The starting design is an 82-residue minibinder set against the cell wall protein PhiA from Talaromyces.

Target sequence: MKGFLSLAALAATCATAAADVPAQFTLVIAASDSSINGLAVVDTNNNEIDIEGVLQPNLGNGDPTVFYFDSATGHLATNSTLTGAERFGYTLYSNFTSSLRFNDGDNISGDVGYPTFTVGDDGLLSAGGNLTWAWCPDDFNVGDGWYLPGSVTLGSIAKGCEKIDGLTAVAASS

Starting design: GKLIFNFPFGVLGRVEVDRDDPEAMLAFVRELEEKIEPLKRALKERRDEMTPIQIQFAEFLIRVFSKVIEYVRKLLKELYGV

This is the structural model for those sequences.
């Protein structure tokens, strides 16, 4: 079959550089919106218990989330900072706009999907197809003086969201 | 000891709750219940004002807060018989 690879990109130059995705990486927003451009993203799944996380720009004091690809499935993975538990990135239904969320893989409720991600020659994380990344700022007043927080979404560009160039995979340094 | 919860930025952020202080734990549960109410009300009464992403996020927050409440109430019962 197509053995250990489609290294067609090797024909250009050091296609091996494109195949040398870091084993562990942070994801950094590439966007024209200067308020979020260059921010790493965080998964909020580092609570005392293993609850679902959601991807947001790192607007707090925390460390950026470190990601990797699960060798068995190719899913985007990360670990809880409190428990070490492995979590996988999923969306709510293919071809929809959904925040990228993280769970332990046992949450098989209805319309979820685990995209297979790749890192392209430009360093950007891609789910393939027509799926694009967007920034959806917090603009719905819930009441009682607070707004729903913003999130990074994958899929179509939903109303109230702005397309971003994507998420750049940057090697995690010790 | 401390219980540590990291909520989405713009909601509660990072919260530390003293597990040796059952009144603080109960107060935290009540705070989360108070945040759930307007989310439920919005989903019930103002859904047509919300985008699909906003609906998804509101439902996600209700789910997260509910799981944390359940965990803390279980811990209160186990540690303090409350």
């Amino acid at each position: 079959m197509k053995g250990f690879l489609s290294l067609a990109a090797l024909a250009a130059t050091c296609a091996t550089a494109a195949a040398d995705v870091p084993a562990q990486f942070t994801l950094v927003i590439a966007a024209s919106d200067s308020s979020i451009n260059g921010l790493a993203v965080v998964d909020t799944n580092n609570n005392e218990i293993d609850i679902e996380g959601v991807l947001q720009p790192n607007l707090g004091n925390g460390d950026p989330t470190v990601f990797y690809f699960d060798s068995a499935t190719g899913h985007l993975a990360t670990n809880s900072t409190l428990t070490g538990a492995e979590r996988f990135g999923y969306t709510l239904y293919s071809n929809f706009t959904s925040s990228l969320r993280f769970n332990d893989g046992d949450n098989i409720s209805g319309d979820v999907g685990y995209p297979t991600f790749t890192v392209g020659d430009d360093g950007l994380l891609s789910a393939g197809g027509n799926l694009t990344w967007a920034w959806c700022p917090d603009d719905f007043n819930v009441g009682d003086g607070w707004y729903l927080p913003g999130s990074v979404t994958l899929g179509s560009i939903a109303k109230g969201c702005e397309k971003i160039d994507g998420l750049t995979a940057v090697a995690a340094s010790s | 000891g401390k219980l540590i919860f990291n909520f989405p930025f713009g909601v509660l952020g990072r919260v530390e709750v003293d597990r040796d202080d059952p009144e603080a734990m109960l107060a935290f549960v009540r705070e989360l219940e108070e945040k759930i109410e307007p989310l439920k009300r919005a989903l019930k009464e103002r859904r047509d004002e919300m985008t699909p992403i906003q609906i998804q996020f509101a439902e996600f927050l209700i789910r997260v807060f509910s799981k944390v409440i359940e965990y803390v109430r279980k811990l209160l019962k186990e540690l303090y018989g409350v």

The binder's first strand runs along target Asn46 to Glu48, and the following loop reaches target Trp146 and Pro149. Its first helix covers target Phe140, Val142 and Trp146, while its second stretches from target Cys136 and Asp139 past Arg101 to Ile49. All structures and binding outcomes here are computed, not measured.

The first design changes glutamine 54 to glutamate, phenylalanine 57 to tyrosine and tyrosine 71 to phenylalanine, which severely impairs predicted binding. In the starting second helix, Gln54 hydrogen-bonds to target Asp139, Phe57 rests on target Val54 and Pro149, and Tyr71 meets target Ile49. The variant cannot be placed reliably. Glutamate may repel Asp139, but no edit is isolated.

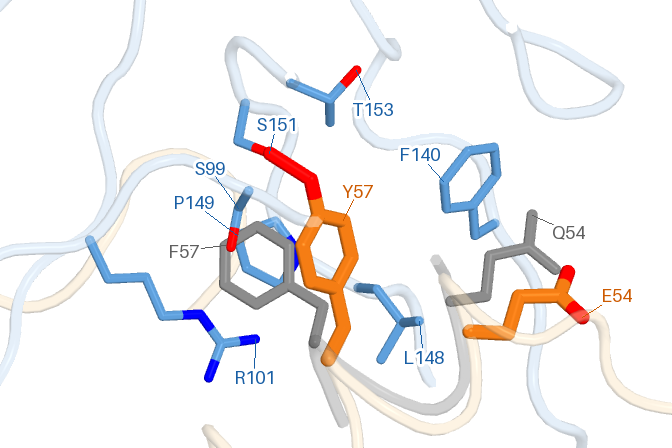
Phenylalanine 57 to tyrosine and glutamine 54 to glutamate near target Phe140 and Pro149, with old side chains gray, new ones orange and target residues blue. In every panel, a dashed line is a polar contact in that particular model; the description keeps to bonds found in a majority of the models.

When it comes to glutamine 54 to tyrosine with alanine 58 to tryptophan, modelled binding gets much worse. Both original residues lie against target Leu148, where two large rings plausibly lack room, though no dependable structure confirms this.

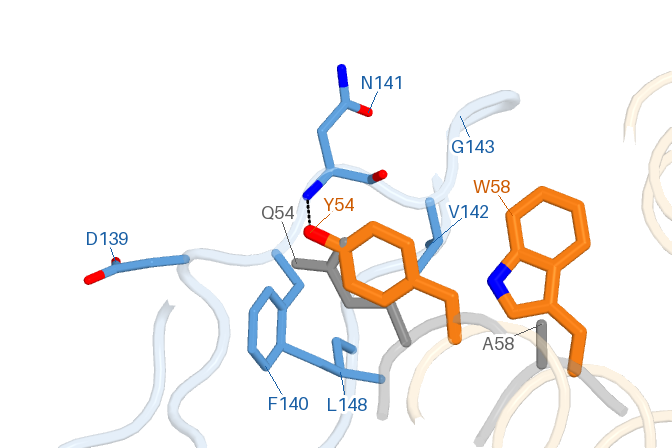
Glutamine 54 to tyrosine and alanine 58 to tryptophan, near target Asp139, Phe140 and Leu148.

Changing proline 38 to isoleucine and glutamine 54 to asparagine is predicted to leave binding about the same. On the first helix, Ile38 adds target Gly143 and Trp146 to proline's contacts, while Asn54 keeps the hydrogen bond to target Asp139. A shorter amide seems acceptable, but the starting design remains the current lead.

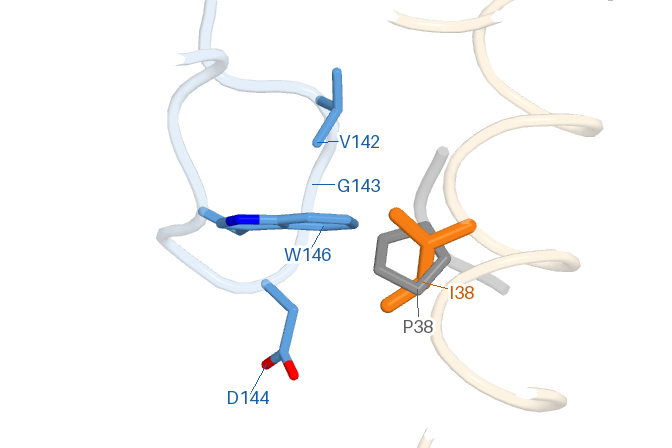
Proline 38 to isoleucine, beside target Val142, Gly143, Asp144 and Trp146.

As for glutamate 49 to tryptophan with glutamine 54 to methionine, the design ends up binding far worse in the prediction, with no trustworthy placement. Binder Glu49 only grazes target Phe140. Methionine cannot reproduce the amide's hydrogen bond to target Asp139, a possible cause alongside tryptophan's bulk.

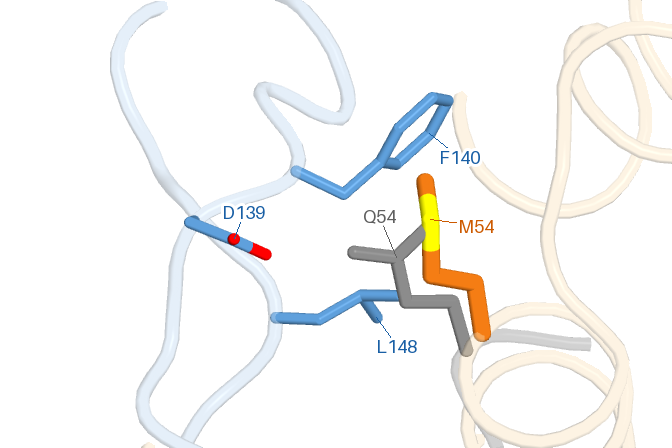
Glutamine 54 to methionine, overlaid on the earlier pose beside target Asp139, Phe140 and Leu148.

Introduced together, valine 11 to arginine, leucine 12 to glycine and phenylalanine 57 to glutamine produce a predicted gain in binding. In the binder's loop, Arg11 trades contact with target Trp146 and Pro149 for a hydrogen bond to the target's Leu59 backbone; position 12 has no lasting contact either way. Gln57 replaces aromatic packing with a hydrogen bond to the target's Pro149 backbone. These bonds may outweigh the strand's lost contacts with target Glu48. This design becomes the current lead.

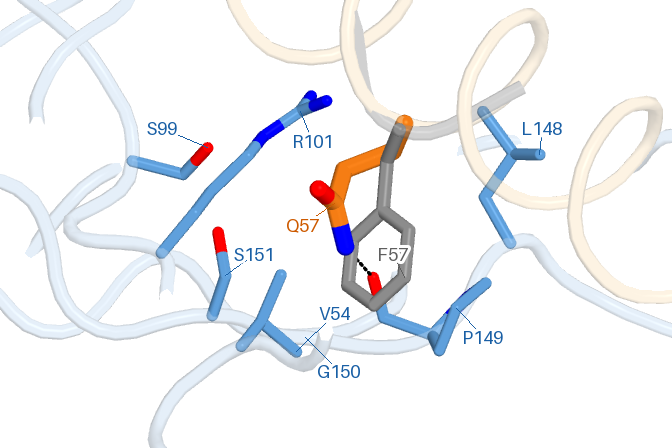
Phenylalanine 57 to glutamine, among target Val54, Arg101 and Pro149.

With isoleucine 53 to lysine and leucine 61 to phenylalanine in place, the binder is expected to underperform the current lead badly. Binder Ile53 nestles among target Thr97, Ser98, Cys136 and Thr153, and binder Leu61 against target Trp146 and Pro149. Burying a charge or crowding a ring could be costly, but the variant's position is too uncertain to tell.

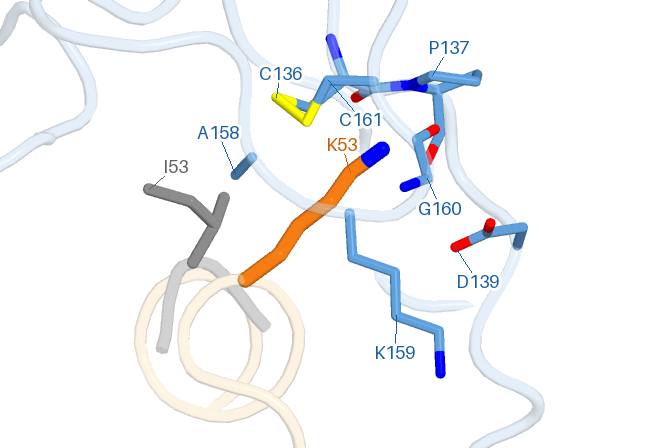
Isoleucine 53 to lysine, overlaid on the earlier pose near target Cys136, Asp139 and Lys159.

Swapped into the current lead, asparagine 6 to serine, methionine 50 to glutamate and leucine 61 to tryptophan sharply impair computed binding. Ser6 loses the strand's hydrogen bonds to target Asn46 and Asn47, and Glu50 puts a charge against target Phe140. Trp61 leaves target Trp146 and Pro149 for Leu148, suggesting it is too large for leucine's place.

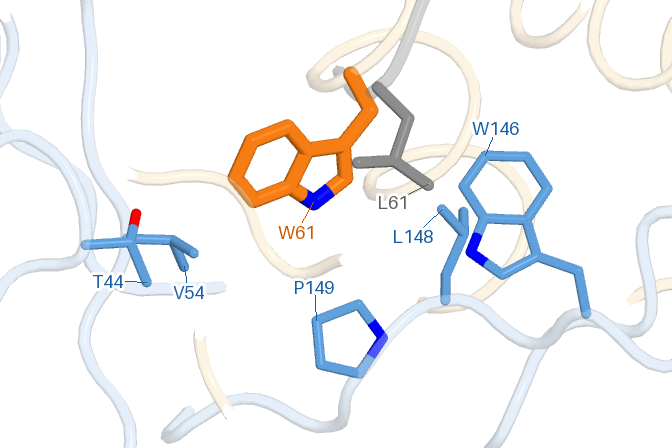
Leucine 61 to tryptophan, near target Trp146, Leu148 and Pro149.

For asparagine 6 to tyrosine, glutamate 49 to alanine and phenylalanine 60 to lysine, predicted binding gets far worse. Tyr6 touches target Thr44 and Asn46 without asparagine's hydrogen bonds, and Ala49 stays at the binder's margin. Lys60 still lies along target Glu52 to Val54 but loses Arg101, perhaps through charge repulsion.

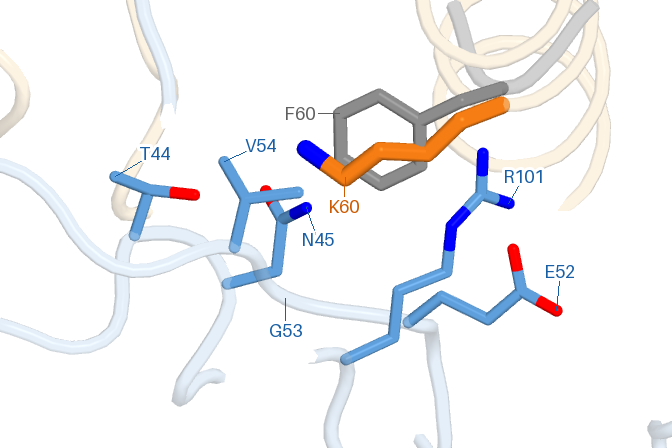
Phenylalanine 60 to lysine, beside target Glu52, Gly53, Val54 and Arg101.

Against the current lead, asparagine 6 to serine with proline 8 to valine is predicted to make a poorer binder. Here Ser6 holds target Asn46 and Asn47 through its backbone. Val8 keeps contact with target Thr44 and Pro149 but loses the backbone hydrogen bond to target Gln56, so proline's rigidity may help shape the loop.

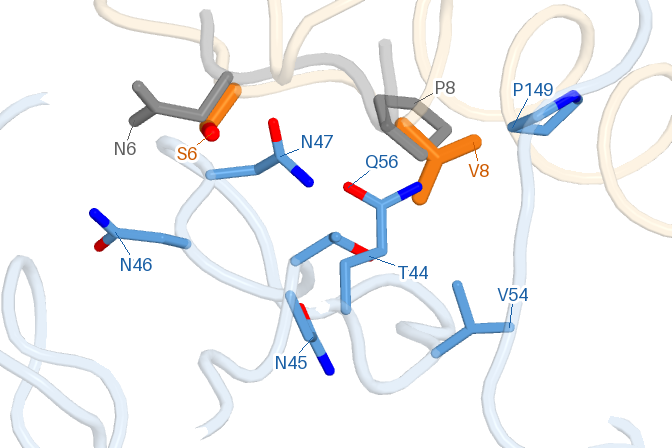
Proline 8 to valine and asparagine 6 to serine, near target Thr44, Asn46 and Gln56.

As for glutamine 57 to asparagine with leucine 61 to threonine, modelled binding ends up worse. Asn57 keeps the bond to target Pro149 and adds one to target Ser151, whereas Thr61 hardly reaches target Trp146 and Pro149. Lost hydrophobic contact is the likelier cost.

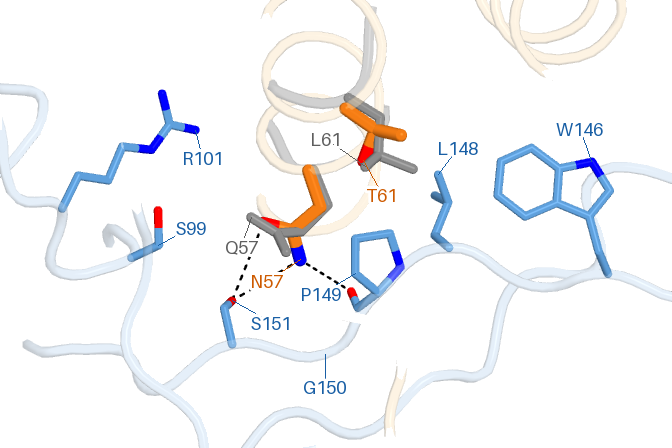
Glutamine 57 to asparagine and leucine 61 to threonine, near target Trp146, Pro149 and Ser151.

Introduced into the current lead, phenylalanine 9 to tryptophan and glutamine 56 to glutamate produce a gain in computed binding. Trp9 stays against target Trp146 and Pro149 and adds a hydrogen bond to the target's Tyr147 backbone, which phenylalanine's ring cannot make. Binder Glu56 forms a salt bridge with target Arg101 and hydrogen-bonds to target Ser98 and the Ser99 backbone. The strand also regains target Glu48. Either edit could be responsible, and both carry forward into the current lead.

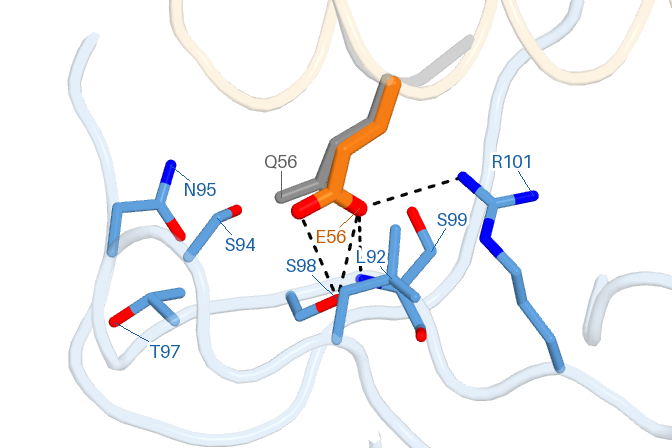
Glutamine 56 to glutamate, among target Leu92, Ser98, Ser99 and Arg101.

With isoleucine 4 to valine and leucine 61 to threonine, the binder is predicted to underperform the current lead. Val4 loses the backbone hydrogen bonds to target Glu48, and Thr61 retains target Trp146 but not Pro149. Looser strand pairing and thinner packing may both contribute.

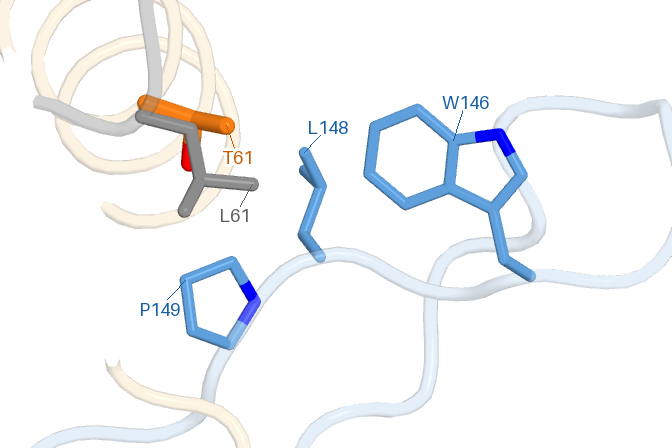
Leucine 61 to threonine, beside target Trp146, Leu148 and Pro149.

Swapping arginine 11 to valine and glutamine 57 to glutamate greatly impairs expected binding. Binder Arg11 by now only brushes the target, and Val11 recovers target Trp146 and Pro149, but binder Trp9 loses target Trp146 and Tyr147. Glu57 exchanges hydrogen bonds to target Arg101 and Pro149 for ones to Ser99 and Ser151. Glutamate cannot donate to a backbone carbonyl, and valine may displace Trp9; either could explain the loss.

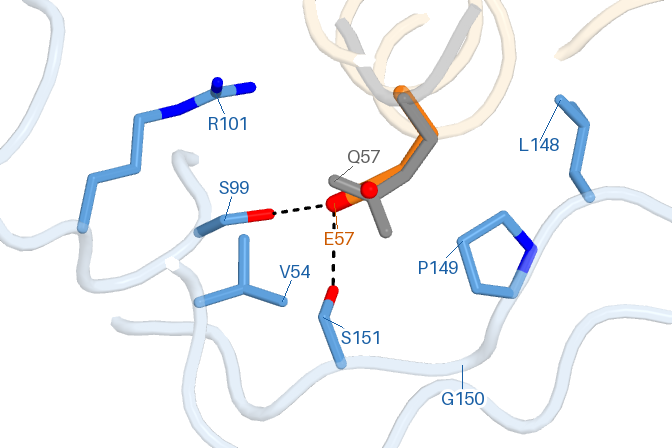
Glutamine 57 to glutamate, among target Ser99, Arg101, Pro149 and Ser151.

When it comes to lysine 35 to isoleucine, lysine 67 to leucine and tyrosine 71 to alanine, predicted binding gets much worse. Ile35 scarcely reaches target Trp146, where lysine lay. Leu67 still meets target Ile51, and Ala71 keeps target Ile49 but loses Glu48. The shorter side chains probably cover these edges less well.

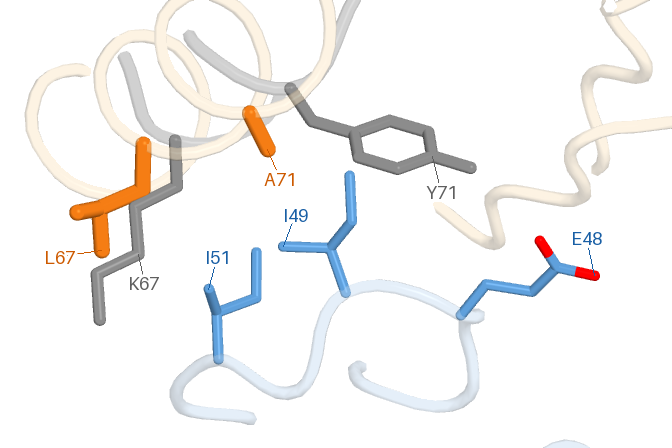
Lysine 67 to leucine and tyrosine 71 to alanine, near target Glu48, Ile49 and Ile51.

Glutamine 54 to aspartate, glutamate 56 to tyrosine and leucine 61 to asparagine are predicted to leave a far poorer binder. No reliable arrangement emerges. In the current lead's geometry, the edits would set an acid beside target Asp139, remove the salt bridge to target Arg101 and put a polar group against target Trp146.

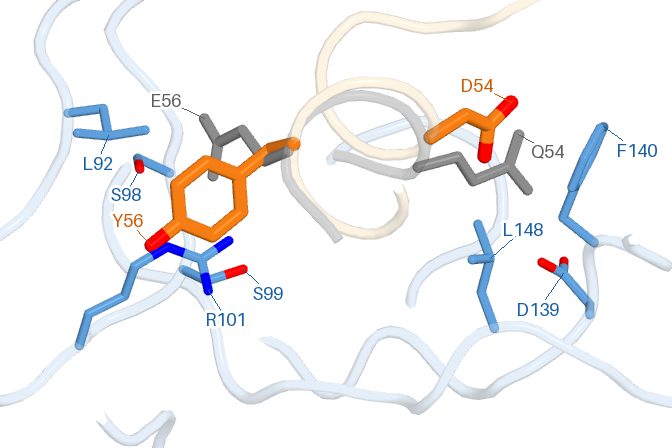
Glutamate 56 to tyrosine and glutamine 54 to aspartate, overlaid on the earlier pose near target Arg101 and Asp139.

The best design overall carries Trp9, Arg11, Gly12, Glu56 and Gln57, and is predicted to bind far better than the start, with a confidently modelled interface.

Final design: GKLIFNFPWGRGGRVEVDRDDPEAMLAFVRELEEKIEPLKRALKERRDEMTPIQIEQAEFLIRVFSKVIEYVRKLLKELYGV

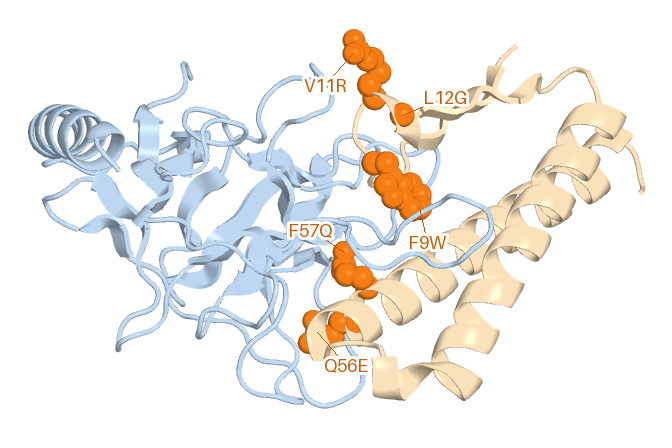
The final complex, with the target pale blue, the binder pale orange and side chains that differ from the start as orange spheres.

The predictions favor a binder that covers the target's hydrophobic Phe140, Val142, Trp146, Leu148 and Pro149 while hydrogen-bonding to the backbone nearby. On the binder, that suggests tryptophan at 9, glutamine at 57 and a medium-sized hydrophobic leucine at 61. They also favor a neutral amide at 54 for target Asp139 and glutamate at 56 for target Arg101. Binder Pro8, Ile53, Phe60, the long Lys35 and Tyr71, and the strand along target Asn46 to Glu48 look worth keeping. Designs fare worse with an acid at 54 or 57, methionine or tyrosine at 54, lysine at 53 or 60, tryptophan at 58, or an aromatic or small polar residue at 61. Because every design combines edits, each preference remains an inference.